The target is an LTD domain-containing protein from an unclassified member of the Halobacteriales, and the sequence used here may be a single domain of it. Its binding site spans several strands and their adjoining loops, a surface that mixes nonpolar, polar and charged side chains.

Target sequence: MQTDRNNQNENGTARTSDSARSPTEIETAEPVSEDIEIQAYSGADEGTMRSRERVEITNTSQELFDFGGFEIVIDGNERYTLEPETLLYPGSPIVLYTSGTKRPREILQMDPPIYEIHAGFEGSTLEGTGTIEIIRENGKTLVETKYDVR

The starting design is a helical minibinder of 66 residues: MSLQAELDRAERELRRAFDRLQRAKARIAREGATPESRRELRRLWREYWHAYLDYRDWKNAVEEAQ

The predicted pose of the binder on its target:
Amino acid sequence: MQTDRNNQNENGTARTSDSARSPTEIETAEPVSEDIEIQAYSGADEGTMRSRERVEITNTSQELFDFGGFEIVIDGNERYTLEPETLLYPGSPIVLYTSGTKRPREILQMDPPIYEIHAGFEGSTLEGTGTIEIIRENGKTLVETKYDVR
Amino acid sequence: MSLQAELDRAERELRRAFDRLQRAKARIAREGATPESRRELRRLWREYWHAYLDYRDWKNAVEEAQ
């Protein structure tokens, strides 16, 4: 668990030196549907992390994406808007847990980092068959896929 | 099987998955990537990620029992 800026006190900092922390100079690309793989996992056994109901969104390209403001839509109904600066690293996923307790997102300090999202939708969301869409900030669909967790 | 035994097994599986992933990364760095090797890397990464989830679950279970 990394804590490199989480506990820092931002006492109205007048320091200009901290401007270098801004990621505004980080180059990100715009994803296309071929860059994204979506896998749904049912909640058949909520007692293990591998069996928790979730969606894994994996970057299959070599580019870095900023998914902040993108929306994940399941079955045209359950919706989650990703927070600003939700980064999706090459070869790595964003993980959206659809059930369980809603709580703040977590950033696992793996190499590369993994963003874990705890949406906390009511009841079971991923059952049988359905659809998962990722919608860009401008409202256009990036990718839509069908899932079958039977 | 005891909780500690399950955790020990999960830790061994996690280590093996990590080693496989690192070897695949090293091969790509040396030889360059192809569509096939990228698919293999994604598969190995997913195996490693799932082994980590399993390990994390068993670790939490052991800690709660203490």

All structures and binding changes here are computational predictions rather than experimental observations. Each candidate is compared with the parent sequence, meaning the best design up to that point. Mutations always refer to the binder.

## Candidate 1: position 45

Is the interaction with the target likely to be reinforced by p.Trp45Leu? Yes, it is predicted to be reinforced.

On the binder's second helix, Trp45 lies against target Ser92, Pro93 and Ile114. Leucine keeps Ser92 and trades the others for Pro112. Binder Arg42 gains contact with target Gly91, while binder His50 loses its hydrogen bond to target Tyr41 and binder Tyr52 leaves target Met110. A medium-sized aliphatic side chain may sit more comfortably here than a broad indole ring. The mutation is carried forward.

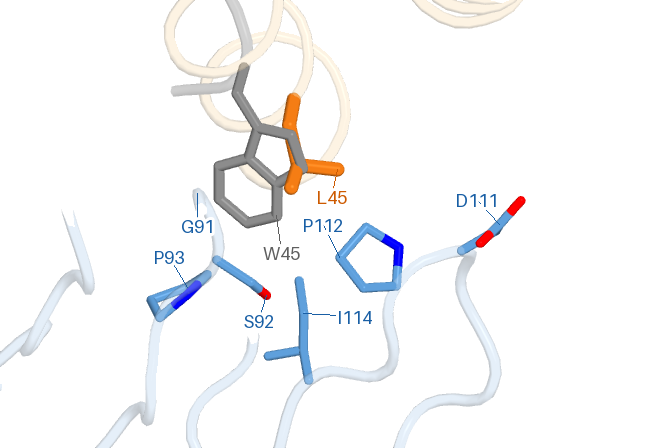
The p.Trp45Leu site, with the old side chain in gray, the new one in orange and target residues, including Ser92, Pro93, Pro112 and Ile114, in blue. The close-ups each come from a single predicted structure, whose polar contacts are dashed; the description keeps to bonds found in a majority of the models.

## Candidate 2: position 25

Assume p.Lys25Ser is introduced. Is binding predicted to drop? Yes, it is predicted to drop.

Lys25 reaches from the first helix to target Asp111, forming a salt bridge with its side chain and a hydrogen bond with its backbone. Serine, short and uncharged, makes no lasting contact. A new hydrogen bond from binder Asp57 to the backbone of target Ser51 apparently cannot compensate. Lys25 stays.

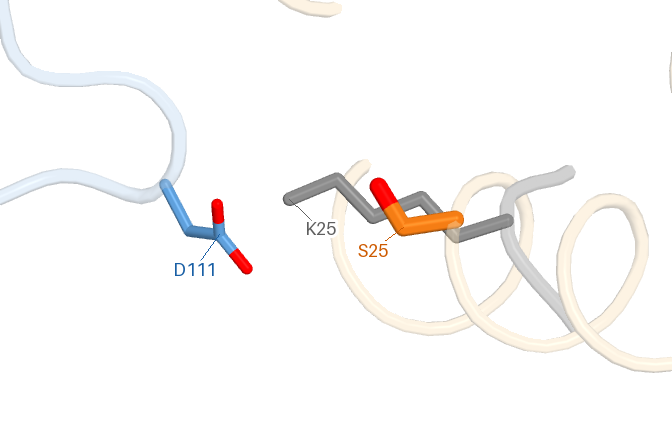
The p.Lys25Ser site beside target Asp111.

## Candidate 3: position 42

How does predicted binding shift, if at all, with p.Arg42Phe? It shifts upward.

Arg42, on the second helix, touches target Thr60 and Gly91. Phenylalanine keeps both and adds Ser61 and Pro90, although binder Trp49 loses touch with target Val95. This flat, nonpolar ring probably fits the meeting point of these loops better than a flexible, charged chain. The mutation joins the parent sequence.

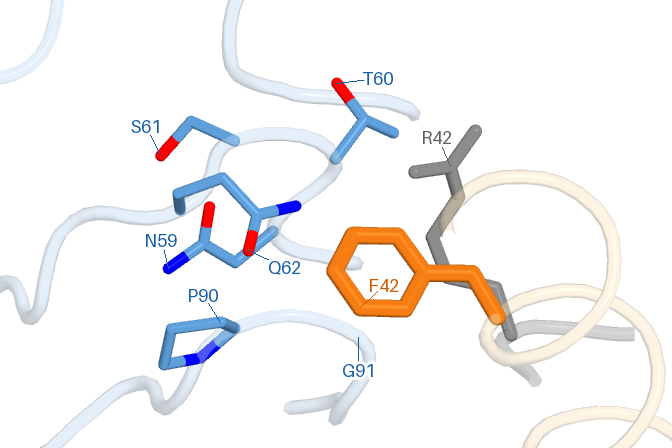
The p.Arg42Phe site with target Thr60, Ser61, Pro90 and Gly91.

## Candidate 4: position 13

Does the p.Glu13Lys variant gain or lose affinity compared with the parent sequence? Neither; predicted affinity is about the same.

Neither glutamate nor lysine engages the target steadily from this position on the first helix, which probably explains why reversing the charge matters so little. Glu13 is kept.

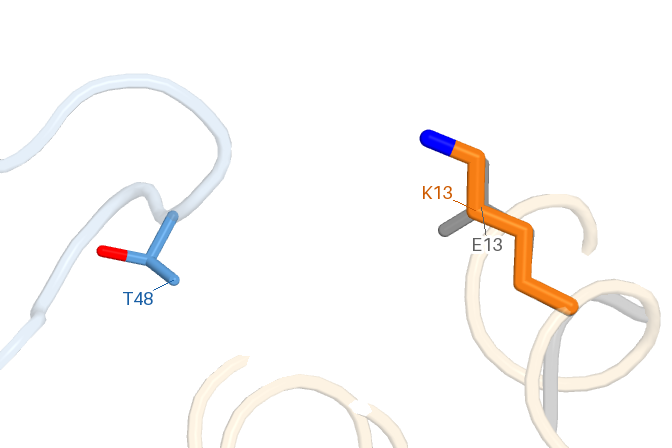
The p.Glu13Lys site, shown with target Thr48.

## Candidate 5: position 42

Does p.Phe42Trp improve or worsen binding? It worsens predicted binding considerably.

Tryptophan retains target Thr60 and Gly91 but gives up Ser61 and Pro90, the very contacts phenylalanine added. Being aromatic is evidently not enough, and the larger ring system may be unable to settle between the loops. Phe42 remains.

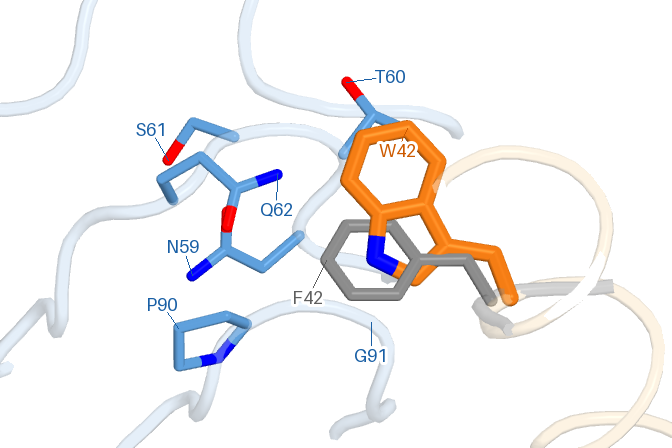
The p.Phe42Trp site with target Thr60, Ser61, Pro90 and Gly91.

## Candidate 6: position 50

Does p.His50Asn impair binding? No, predicted binding is left essentially intact.

His50, on the second helix, hydrogen-bonds to target Glu56, whereas asparagine bonds to target Arg50. Binder Tyr52 regains target Met110, and binder Asp54 meets and hydrogen-bonds to target Thr48. Meanwhile, binder Lys25 loses its bond to the backbone of target Asp111, and binder Leu45 leaves target Pro112. The gains and losses seem to cancel, and His50 is retained.

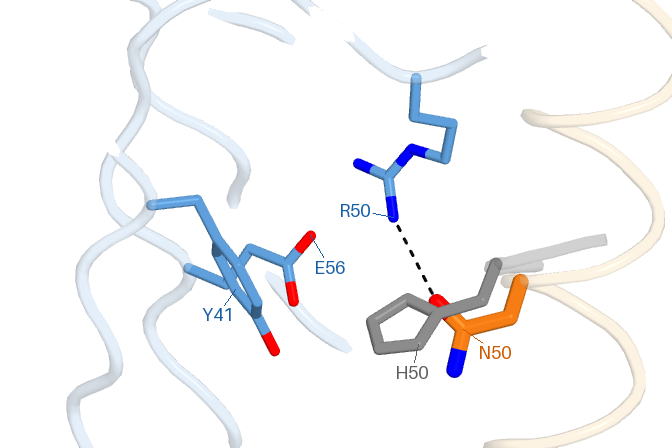
The p.His50Asn site with target Tyr41, Arg50 and Glu56.

## Candidate 7: position 54

Is the interaction likely to be reinforced by p.Asp54Glu? No, it is predicted to be undermined.

Asp54, on the second helix, only grazes target Thr48 and Met49. Glutamate, with the same charge on a longer chain, brushes Met49 and Arg50 just as lightly. These faint contacts do not explain the decline. Asp54 stays.

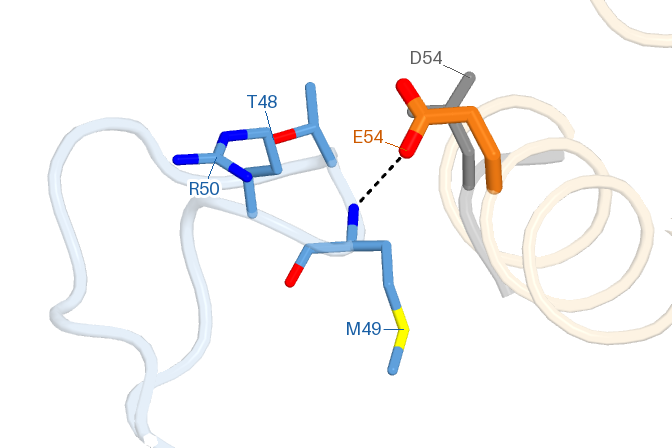
The p.Asp54Glu site near target Thr48, Met49 and Arg50.

## Candidate 8: positions 49, 54 and 58

Assume p.Trp49His, p.Asp54Arg and p.Trp58Tyr are introduced together. Is binding predicted to drop? Yes, it is predicted to drop steeply.

All three lie on the second helix. In the parent sequence, Trp49 rests on target Glu56, Pro93, Met110 and Ile114, while Trp58 covers target Thr48 and Met49, which Asp54 skims. The candidate docks differently: His49 meets target Leu87, Tyr89 and Tyr115, hydrogen-bonding to the tyrosines, and Arg54 and Tyr58 find no stable partner. Binder Phe42 also loses target Ser61, Pro90 and Gly91.

Removing large nonpolar surfaces may unseat the helix, but no single mutation can be blamed. None is kept.

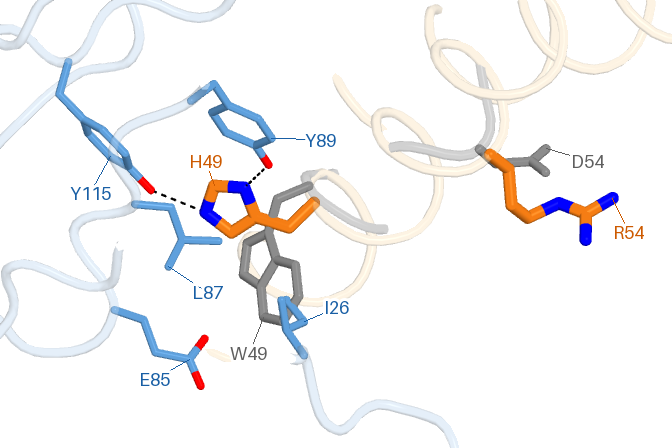
The p.Trp49His and p.Asp54Arg sites, with the old binder overlaid on the new pose and target residues including Leu87, Tyr89 and Tyr115.

## Candidate 9: position 49

How does predicted binding shift, if at all, with p.Trp49Phe? It shifts upward.

Like tryptophan, phenylalanine contacts target Pro93 and Ile114, but it exchanges Glu56 and Met110 for Val95 and Leu108. Its partners are now all nonpolar, suggesting that a smaller, six-membered ring nestles better into this hydrophobic patch on the strands. The mutation is carried forward.

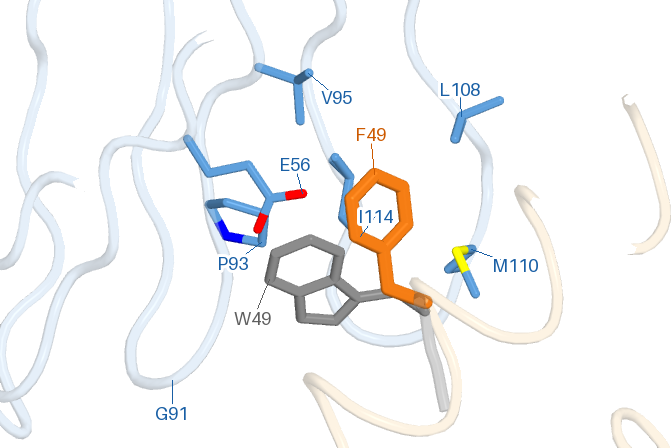
The p.Trp49Phe site with target Glu56, Pro93, Val95, Leu108, Met110 and Ile114.

## Candidate 10: positions 14, 39 and 48

Does a variant combining p.Leu14Tyr, p.Arg39Ala and p.Tyr48Asp gain or lose affinity compared with the parent sequence? It is predicted to gain affinity.

Position 14 on the first helix and position 39 on the second have no persistent target contact before or after. Tyr48, also on the second helix, leans on target Met110, which aspartate scarcely reaches. The contacts therefore do not account for the gain. Shedding positive charge or altering the binder's own packing could contribute, but no mutation can be credited individually. All three enter the parent sequence.

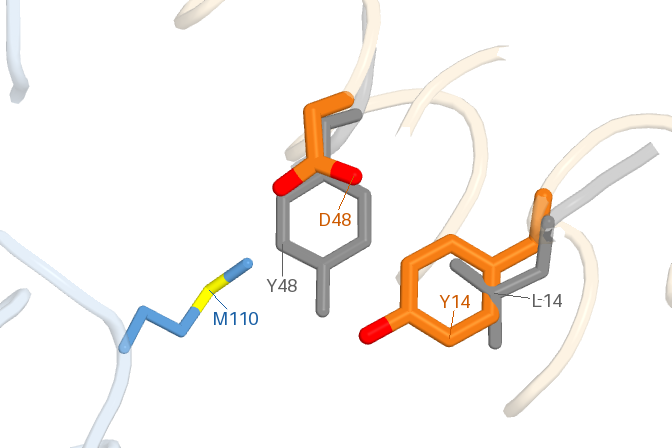
The p.Tyr48Asp and p.Leu14Tyr sites, shown with target Met110.

## Candidate 11: position 38

Does p.Arg38Ile improve or worsen binding? Neither; it looks neutral in the prediction.

Arg38, on the second helix, lies along target Gln62 and hydrogen-bonds to it. Isoleucine keeps the contact but cannot make the bond, which suggests that this bond contributes little. Arg38 remains.

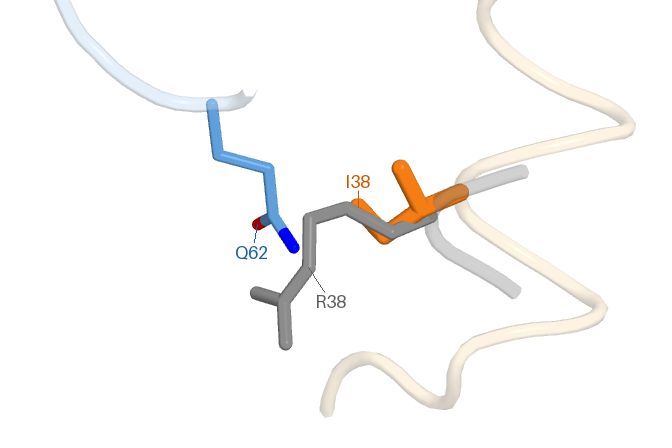
The p.Arg38Ile site beside target Gln62.

## Candidate 12: position 45

Does p.Leu45Asn impair binding? Yes, binding is predicted to be impaired.

In the current parent sequence, Leu45 sits against target Gly91 and Pro112. Asparagine replaces this packing with a hydrogen bond to the Gly91 backbone. Binder Arg38 loses its bond to target Gln62, and binder Asp54 takes over from Asp57 in touching target Met49. The amide is close to leucine in size, so the likely problem is polarity: a hydrogen bond seems a poor substitute for nonpolar contact here. Leu45 stays.

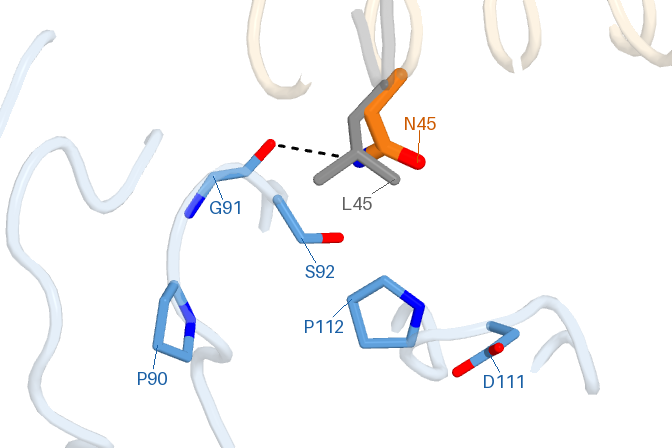
The p.Leu45Asn site with target residues including Gly91 and Pro112.

## Candidate 13: position 3

Is the interaction likely to be reinforced by p.Leu3Asn? No, it is predicted to stay much as it is.

Position 3 lies near the start of the first helix, away from the target, and neither residue makes a lasting contact. The substitution that is costly at position 45 is thus tolerated here, probably because no interface packing is at stake. Leu3 is kept.

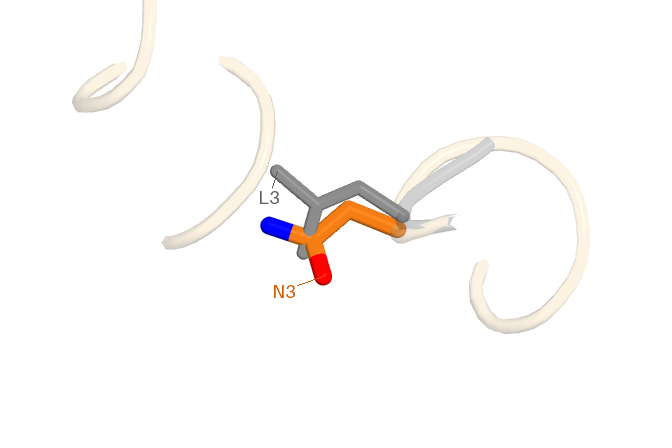
The p.Leu3Asn site, with the old binder overlaid on the new pose and no target residue near enough to draw.

## Candidate 14: position 49

Assume p.Phe49Tyr is introduced. Is binding predicted to drop? No, it is predicted to stay about level.

Phe49 now contacts target Pro93, Val95 and Ile114. Tyrosine preserves these, adds Leu108 and hydrogen-bonds to Glu116. The shared ring probably does most of the work, and the new bond may only repay the cost of taking the hydroxyl out of water. Phe49 is retained.

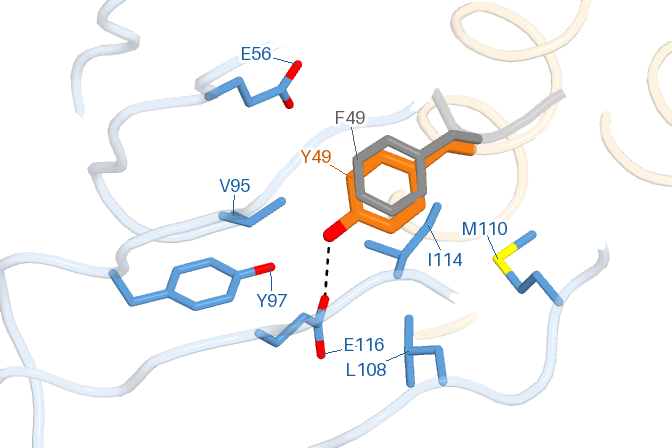
The p.Phe49Tyr site with target residues including Val95, Leu108, Ile114 and Glu116.

## Candidate 15: positions 42, 53 and 64

How does predicted binding shift, if at all, with p.Phe42Tyr, p.Leu53Val and p.Glu64Met together? It shifts sharply downward.

The binder settles in a different placement. Of Phe42's target partners, Thr60, Ser61, Pro90 and Gly91, tyrosine keeps only Pro90. Farther along the second helix, Leu53 skims target Arg54, Glu56, Tyr97 and Glu116, while valine skims only Tyr97. Position 64 has no steady partner either way. Binder Arg46 also loses its salt bridge to target Glu37.

A poorly accommodated hydroxyl at position 42 would echo the tryptophan result, but valine's smaller size and weaker helix preference could also matter. The effects cannot be separated, and none of the mutations is kept.

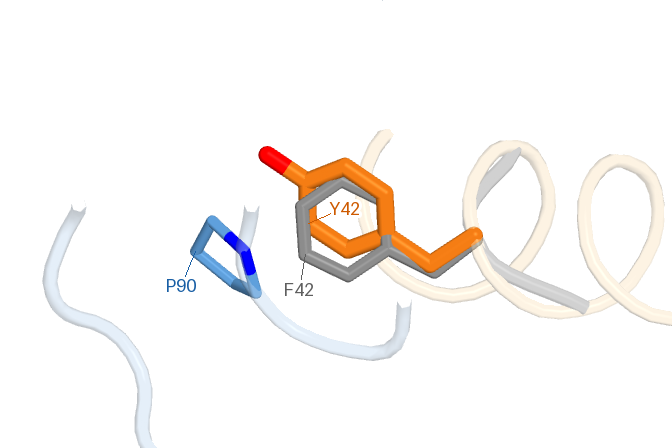
The p.Phe42Tyr site near target Pro90, with the old binder overlaid on the new pose.

## Candidate 16: position 45

Does the p.Leu45Pro variant gain or lose affinity compared with the parent sequence? It is predicted to lose a great deal of affinity.

Proline keeps leucine's contact with target Pro112 but not with Gly91. Binder Arg38 lets go of target Gln62 entirely. Binder Lys25 loses its bond to the backbone of target Asp111, though it now lies against that residue, and binder Gln22 hydrogen-bonds to it. Binder His50 gains packing against target Glu56.

Although nonpolar, proline lacks the backbone hydrogen a helix needs, so it probably distorts the main binding helix. Leu45 remains.

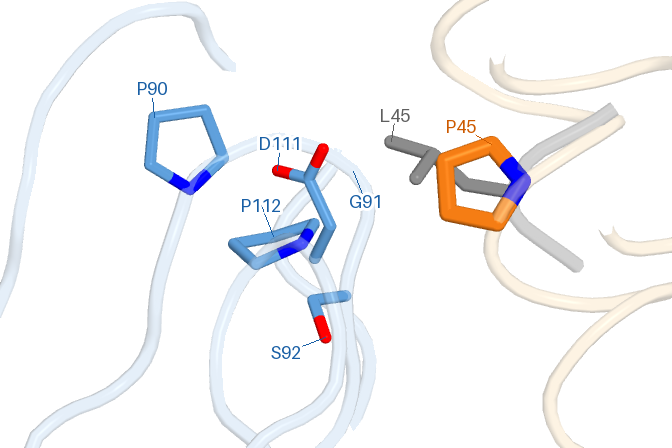
The p.Leu45Pro site with target residues including Gly91, Asp111 and Pro112.

## Candidate 17: position 64

Does p.Glu64Asp improve or worsen binding? Neither; it is predicted to be about neutral.

Near the end of the second helix, neither acidic side chain holds on to the target, so shortening it plausibly changes little. Glu64 stays.

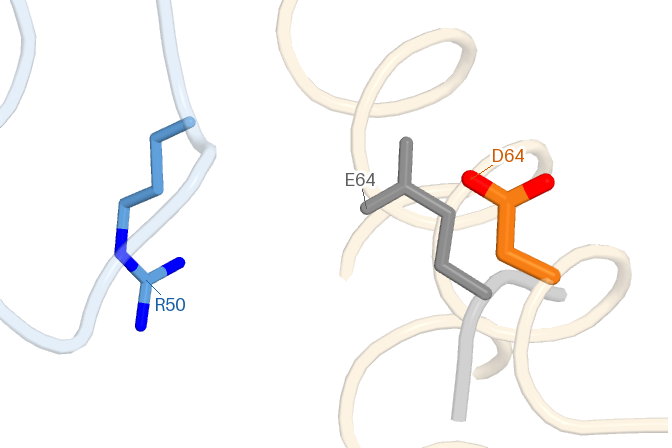
The p.Glu64Asp site, shown with target Arg50.

## What this target wants from a binder

The best design overall is candidate 10, which carries p.Leu14Tyr, p.Arg39Ala, p.Arg42Phe, p.Trp45Leu, p.Tyr48Asp and p.Trp49Phe. It is predicted to bind far better than the starting design, and its interface is modelled with confidence.

Final sequence: MSLQAELDRAEREYRRAFDRLQRAKARIAREGATPESRAELFRLLREDFHAYLDYRDWKNAVEEAQ

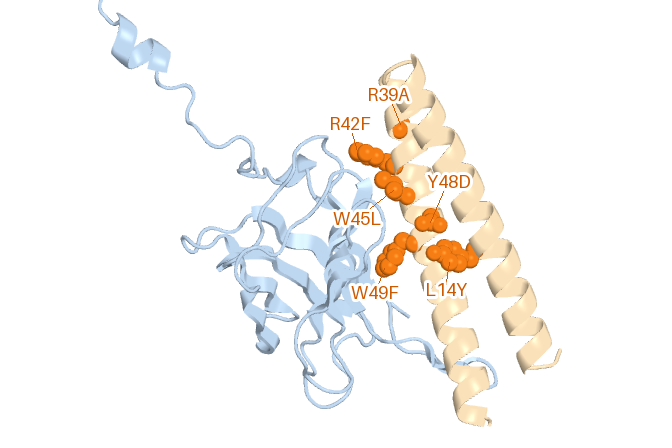
The whole final complex, with the target in pale blue, the binder in pale orange and side chains that differ from the start as orange spheres.

The predictions favor a row of well-fitted, largely nonpolar side chains on the binder's second helix. Position 42 does best with phenylalanine against target Thr60, Ser61, Pro90 and Gly91. Position 45 does best with leucine against target Gly91 and Pro112. Position 49 suits phenylalanine, or tyrosine about equally, over target Pro93, Val95 and Ile114. At each of these positions, tryptophan is predicted to bind less well than the smaller residue.

Around this core, the predictions favor keeping Lys25 paired with target Asp111. The final model also has salt bridges from binder Arg46 to target Glu37 and from binder Arg56 to target Glu116, with Arg56 also bonding to target Tyr97. Binder Tyr52 rests on target Leu108, and binder Asp57, Trp58 and Ala61 surround target Met49. None of these supporting residues is mutated on its own, apart from Lys25, so their individual worth is uncertain. Positions 38 and 50 touch the target but tolerate the substitutions tried, as do the non-contacting positions 3, 13 and 64.

Besides tryptophan in the core, the predictions argue against asparagine or proline at position 45, serine at 25 and glutamate at 54. They also disfavor the combinations containing His49 or Tyr42, each of which moves the binder from its position on the target.